Scientist: The target is bacterial dihydroorotate dehydrogenase: MSILLVGGDKLDNIKEKLTEKGFKNIEHVSGRKKSDKKIKIPEKTDLVLVFVDYVGHKLSQTIKEQSRKCDVRIAFSKRSWTCMEKTIQKCIEDIGNDKRSSI

The starting nanobody, numbered sequentially, is: QVQLQESGGGLVQAGGSLRLSCAASGNIDSLPVIGWYRQAPGKEREFVAAIYRDGSTYYADSVKGRFTISRDNAKNTVYLQMNSLKPEDTAVYYCASVFAGYWGQGTQVTVSS

Predicted complex (target, then binder):
């Protein structure tokens, strides 16, 4: 299971907590580099999580468009574990409450 | 590739109990979350409960205090213990890992008054 985190500088505590949850492939882009405005969602990404308190409007719009093109779920959260955990759980509920795409 | 298979459904009287099982063909430890969903006739599918690899659990408000989700990694199985069952709990119950897109075929639970 792979997650892309967008925004913020360091992930030490967040990366450990996501690993404990079972997210084994954790990618991060801070959004502060000019090259980050050309972000490509890695292949096999299951969820894109954007930290709204660290990401400006332009980058947020760019990642939304990329997630749409790649058919990857995107969610927005403050960079705190409490907010992130609720956001991830909401994604779980929302995905499962939709009709299964394979039927 | 992981296959999920539910079992343990059946007919039970209101106030009774059932235990559902979700057996995985692959290592369930590779899935960050496994959950239960249910769909009653004429209704949209709804979330019931989830368990994460770290053991944390989440429940829909309608089942809190009555249902308990658990996992047994040695048996590669997730369980849903359903107590104090109500007719409103009647549904097909699905085991799923929704990030990975794995769904079971469902098991019928029918609660008679």
């Amino acid at each position: 299971m792979s997650i892309l985190l967008v925004g913020g500088d360091k992930l030490d505590n967040i990366k450990e907590k996501l690993t404990e949850k079972g997210f084994k492939n954790i990618e991060h882009v801070s959004g502060r580099k000019k090259s980050d405005k050309k972000i490509k969602i890695p292949e096999k990404t299951d969820l894109v999580l954007v930290f709204v308190d660290y990401v400006g409007h332009k980058l947020s719009q760019t990642i939304k468009e990329q997630s749409r093109k790649c058919d990857v779920r995107i969610a927005f959260s403050k960079r705190s574990w409490t907010c992130m955990e609720k956001t991830i759980q909401k994604c779980i509920e929302d995905i499962g409450n939709d009709k299964r795409s394979s039927i | 590739q992981v296959q999920l298979q539910e079992s343990g459904g059946g007919l039970v009287q209101a106030g009774g109990s059932l235990r559902l099982s979700c057996a995985a063909s692959g290592n369930i430890d590779s899935l960050p979350v496994i959950g239960w969903y249910r769909q009653a006739p004429g209704k949209e599918r709804e979330f019931v409960a989830a368990i994460y690899r770290d053991g944390s659990t989440y429940y829909a408000d309608s089942v809190k205090g009555r249902f308990t989700i658990s996992r047994d990694n040695a048996k590669n199985t997730v369980y849903l213990q359903m107590n104090s069952l109500k007719p409103e709990d009647t549904a097909v119950y699905y085991c799923a890992s929704v990030f990975a897109g794995y769904w079971g075929q469902g098991t019928q639970v029918t609660v008679s008054s």

Colleague: All structures and binding changes here are computed predictions, not measurements.

Scientist: The first trial makes p.Pro32Met and p.Tyr58Asp in the nanobody. Pro32 rests against the target's Met1 and Gly22, while Tyr58 meets its Gln89 and hydrogen-bonds to Glu85. What happens?

Colleague: The pair is predicted to be severely damaging, with no reliable binding arrangement. Methionine may crowd its site, or target Glu85 may repel the aspartate.

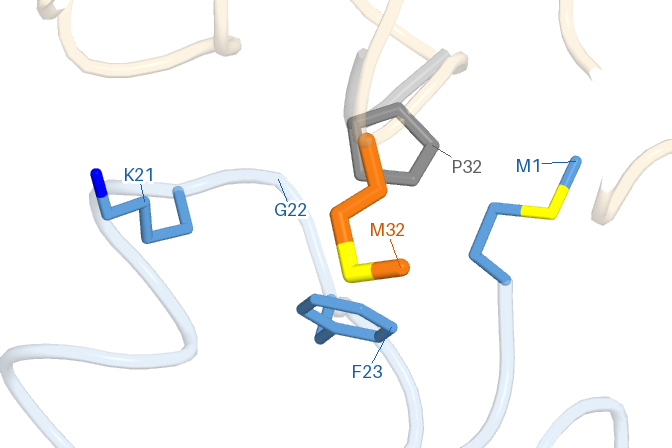
p.Pro32Met overlaid on the parent's pose near target Met1 and Gly22, with the old side chain gray, the new one orange and target residues blue. Throughout, dashed lines are the polar contacts of just the one model drawn; only those that persist from model to model count as bonds in the text.

Scientist: What about p.Tyr52Thr with p.Phe99Met? Tyr52 touches the target's Lys21, Ile92 and Gln89; Phe99 nestles among its Met1, Phe23, Leu47, Ile92 and Ile95.

Colleague: Expect a much weaker binder. No dependable pose emerges, perhaps because both aromatic rings are gone from a largely hydrophobic surface.

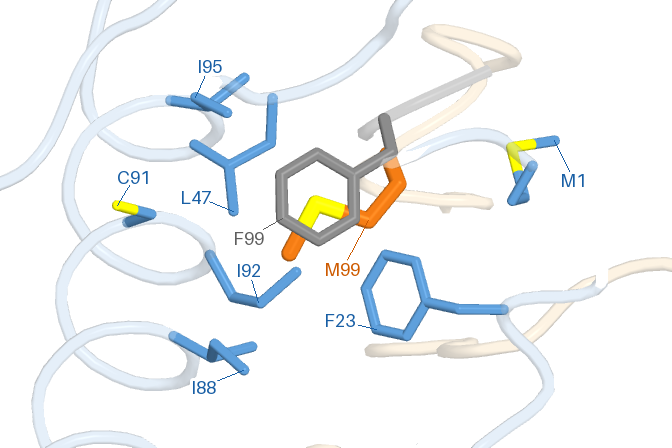
p.Phe99Met overlaid on the parent's pose among target Phe23, Leu47 and Ile92.

Scientist: And p.Arg53His with p.Phe99His, at that same hydrophobic patch? Arg53 lies against target Gly22 and hydrogen-bonds to Thr19's backbone.

Colleague: Far inferior by the score, with the placement uncertain. Polar histidine probably suits the patch poorly, though either substitution could be responsible.

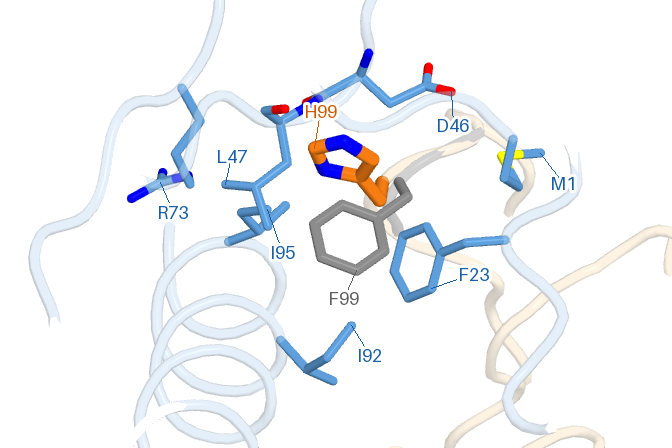
p.Phe99His overlaid on the parent's pose near target Phe23, Leu47 and Ile95.

Scientist: Next come p.Leu31Arg and p.Ser56Arg. Leu31 has no lasting target contact; Ser56 hydrogen-bonds to the target's Lys21.

Colleague: That is expected to be a weaker binder. Arg31 stays out of contact. Arg56 forms a salt bridge with target Glu85 but brings positive charge beside Lys21, which may outweigh the gain.

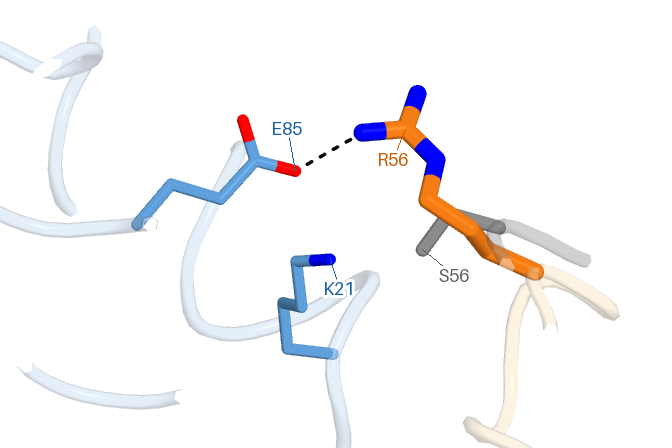
p.Ser56Arg with target Lys21 and Glu85.

Scientist: How about p.Val98Ile and p.Phe99Ile? Both original residues lean on the target's Ile92 and Ile95.

Colleague: The prediction is heavy damage, without a trustworthy pose. Both positions stay hydrophobic, so shape seems to matter too.

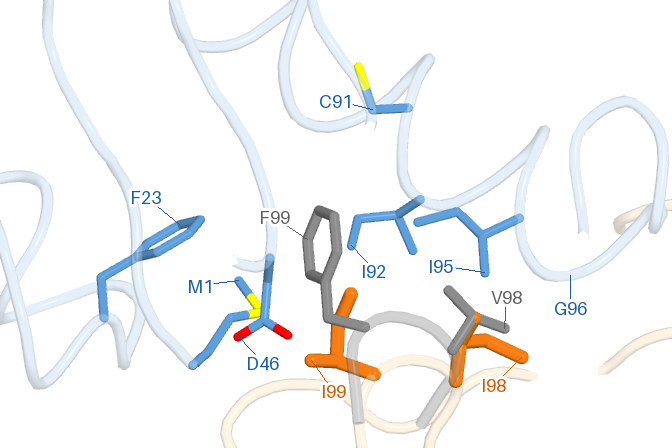
p.Val98Ile and p.Phe99Ile near target Ile92 and Ile95.

Scientist: Now p.Pro32Ser and p.Arg53Leu. Both original residues touch target Gly22, and Arg53 also bonds to Thr19's backbone.

Colleague: Superior by the score, so this becomes the parent. Ser32 keeps proline's contacts and hydrogen-bonds to the backbone of target Gly22. Leu53 still touches Gly22 and makes a backbone-to-backbone hydrogen bond with target Lys21. The loops may sit more snugly, though neither substitution can take sole credit.

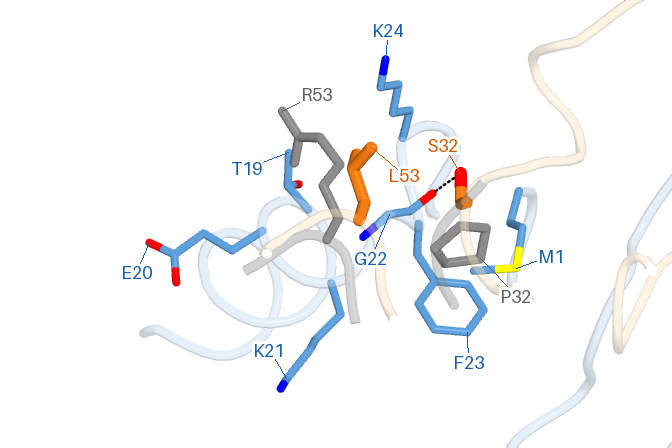
p.Pro32Ser and p.Arg53Leu beside target Met1, Lys21 and Gly22.

Scientist: Then p.Ser32Ala removes the hydroxyl near target Gly22, while p.Ala100Arg replaces a residue that just grazes target Asp46.

Colleague: Together they are predicted to be advantageous, and both are carried forward. Ala32 loses the hydrogen bond but stays against the target's Met1 and Gly22. Arg100 reaches Met1 and forms a salt bridge with Asp46, plausibly more than compensating.

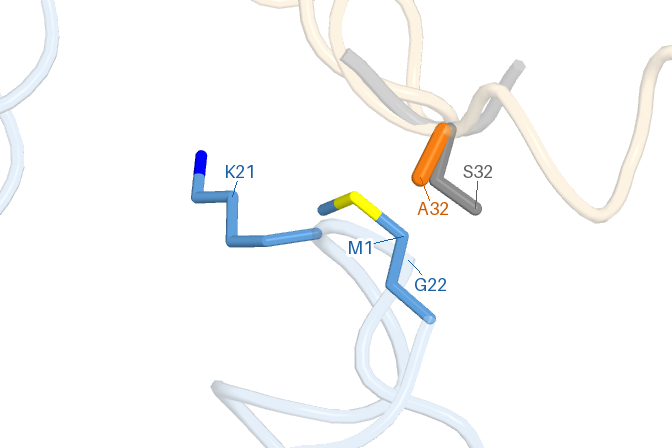
p.Ser32Ala beside target Met1 and Gly22.

Scientist: What of p.Phe99His with p.Gly101Glu? Phe99's target neighbors now include Arg73, Ile88 and Cys91; Gly101 has no consistent partner.

Colleague: A much weaker binder is expected. His99 touches the target's Met1 and hydrogen-bonds to Asp46, but gives up the rest of the hydrophobic patch, a likely cost. Glu101 only brushes target Ile95.

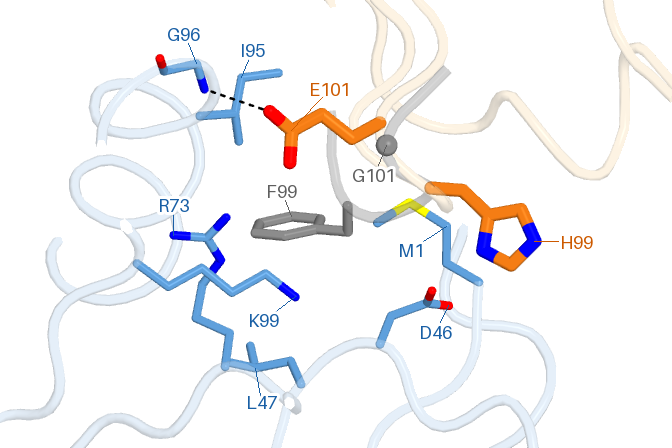
p.Phe99His and p.Gly101Glu near target Met1, Asp46 and Ile95.

Scientist: Consider p.Leu53Tyr and p.Asp54Tyr. Leu53 bonds to target Lys21 through the backbone. Asp54 does likewise with target Glu20, despite their like charges, and salt-bridges Lys21.

Colleague: The variant is inferior by the score. Tyr53 hardly reaches Lys21, and Tyr54 lies against the target's Glu20 and Gly22. That contact apparently cannot replace the lost backbone bonds and salt bridge.

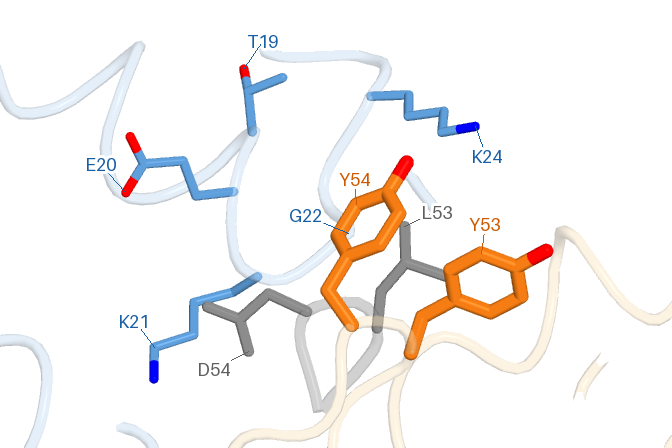
p.Leu53Tyr and p.Asp54Tyr near target Glu20, Lys21 and Gly22.

Scientist: And p.Ile28Thr with p.Val33Ile? Ile28 makes no sustained contact, while Val33 skims the target's Met1, Lys21 and Ile92.

Colleague: This is expected to be a stronger binder and becomes the parent. Thr28 remains out of contact. Ile33 settles against the target's Met1 and Phe23, and the nanobody's Phe99 adds contact with Asp46 and Ile95. The extra carbon probably fills space, although its effect isn't isolated.

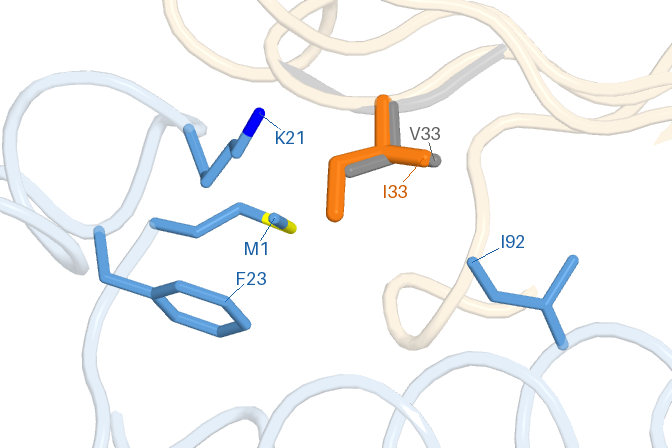
p.Val33Ile beside target Met1 and Phe23.

Scientist: Next are p.Leu53Arg and p.Asp54Asn, at the residues holding the target's Glu20 and Lys21.

Colleague: They are predicted to be damaging. Arg53 loses the backbone bond and approaches the positive target Lys24. Asn54 hydrogen-bonds to Glu20's backbone but cannot salt-bridge Lys21. Making this loop more positive seems to suit those lysines poorly.

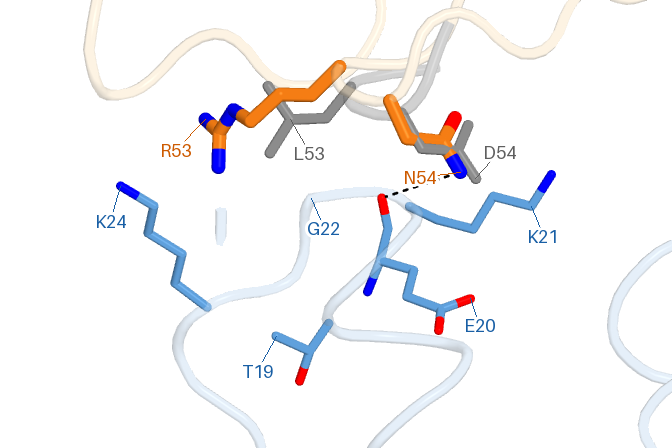
p.Leu53Arg and p.Asp54Asn near target Glu20, Lys21 and Lys24.

Scientist: What about p.Tyr52His with p.Phe99Ile? Tyr52 spans the target's Lys21 and Ile92, and Phe99 fills the hydrophobic patch.

Colleague: By the score it is far inferior, and no convincing pose is found. The smaller side chains may leave gaps around target Ile92.

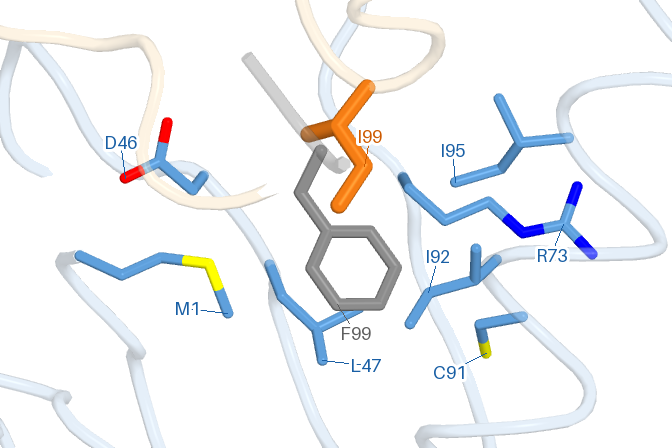
p.Phe99Ile near target Leu47, Ile92 and Ile95.

Scientist: Take p.Asp54Ala and p.Gly101Met. Asp54 engages the target's Glu20 and Lys21; Gly101 lightly touches its Ser102.

Colleague: Severe damage is predicted. Ala54 scarcely meets Glu20, and neighboring Leu53 loses its backbone bond. Met101 contacts the target's Asp98 and Arg100, apparently without making up for the lost Lys21 salt bridge.

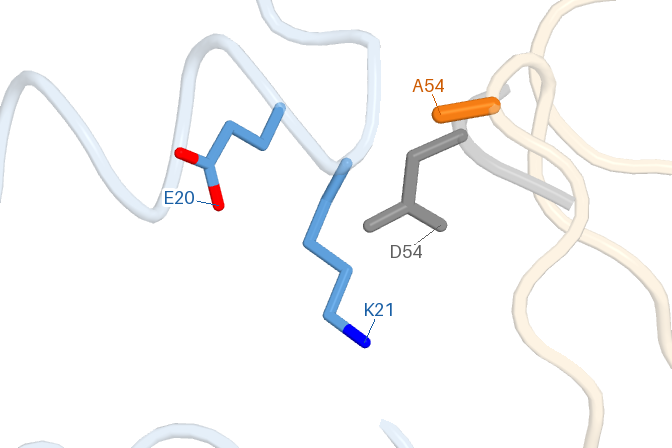
p.Asp54Ala beside target Glu20 and Lys21.

Scientist: And p.Tyr52Trp with p.Gly101Glu? Again, Tyr52 rests on the target's Lys21 and Ile92, and Gly101 grazes Ser102.

Colleague: Binding is expected to be much weaker. Yet Trp52 adds contact with the target's Phe23 and Ile88, and Glu101 salt-bridges its Arg73 and Arg100, so these contacts don't explain the result. The nanobody's Arg45 and Asp54 lose hydrogen bonds to target backbone, suggesting a shifted fit.

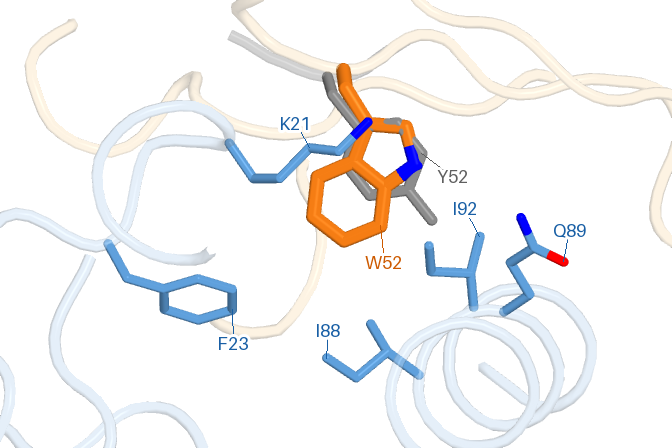
p.Tyr52Trp among target Lys21, Phe23, Ile88 and Ile92.

Scientist: Now p.Ala32Gln and p.Tyr52Gln. Ala32 sits against the target's Met1 and Gly22, and Tyr52 covers Lys21 and Ile92.

Colleague: That variant is greatly inferior by the score. Gln32 keeps alanine's partners, while Gln52 retains only Lys21. Losing the ring against target Ile92 may matter, as may extra bulk at nanobody position 32.

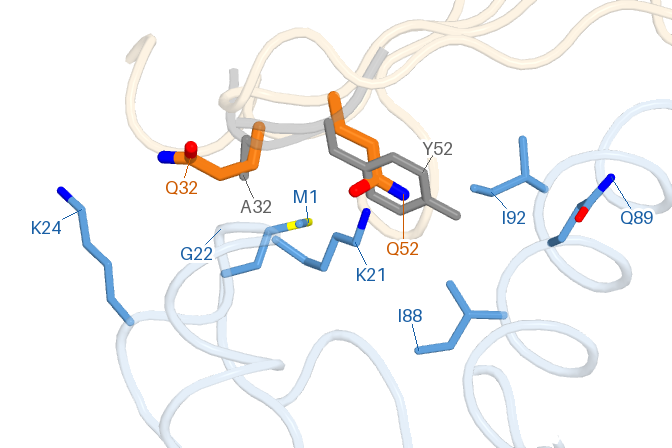
p.Ala32Gln and p.Tyr52Gln near target Met1, Lys21, Gly22 and Ile92.

Scientist: How do p.Leu31Thr and p.Tyr58Ile fare? Leu31 has no regular target partner; Tyr58 touches the target's Gln89 and now hydrogen-bonds to Glu93.

Colleague: They are predicted to be tolerated, with essentially no change, so the parent stays. Thr31 finds no partner either. Ile58 keeps Gln89 but loses Glu93, suggesting that hydrogen bond is dispensable.

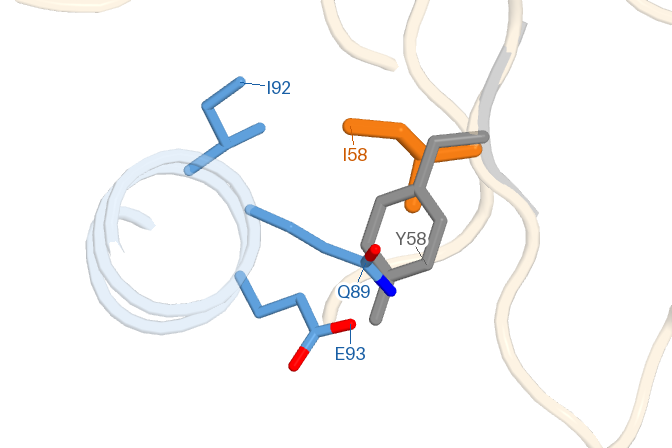
p.Tyr58Ile near target Gln89 and Glu93.

Scientist: Which design is best overall?

Colleague: The one carrying p.Ile28Thr, p.Pro32Ala, p.Val33Ile, p.Arg53Leu and p.Ala100Arg, which is far superior to the start by the score and has a confidently predicted interface: QVQLQESGGGLVQAGGSLRLSCAASGNTDSLAIIGWYRQAPGKEREFVAAIYLDGSTYYADSVKGRFTISRDNAKNTVYLQMNSLKPEDTAVYYCASVFRGYWGQGTQVTVSS

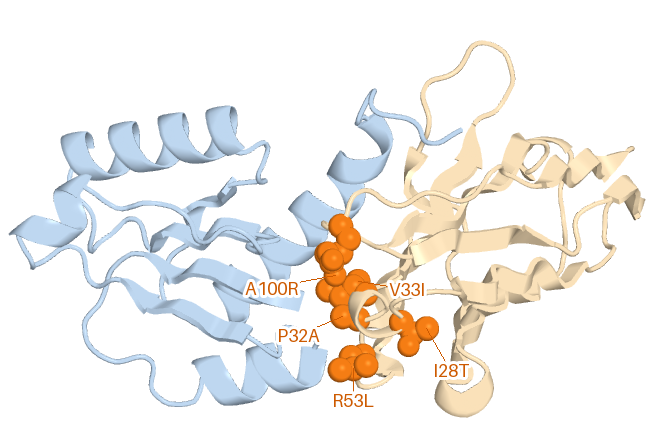
The final complex, with the target pale blue, the nanobody pale orange and side chains differing from the start as orange spheres.

Scientist: So what does this target want?

Colleague: The predictions favor nanobody Phe99 in the patch around target Phe23, Leu47 and Ile92, with Ile33 alongside and Tyr52 spanning Lys21 and Ile92. They favor a small residue at 32, Leu53 and Asp54 along the target's Glu20 to Gly22, and Arg100 opposite its Asp46. The nanobody's framework Tyr37 and Arg45 add hydrogen bonds to target backbone, while position 58 accepts isoleucine.

They argue against replacing Phe99, Tyr52 or Asp54, enlarging Gly101, or placing positive charge near the target's Lys21 and Lys24. Since substitutions always come in pairs, each individual preference remains an inference.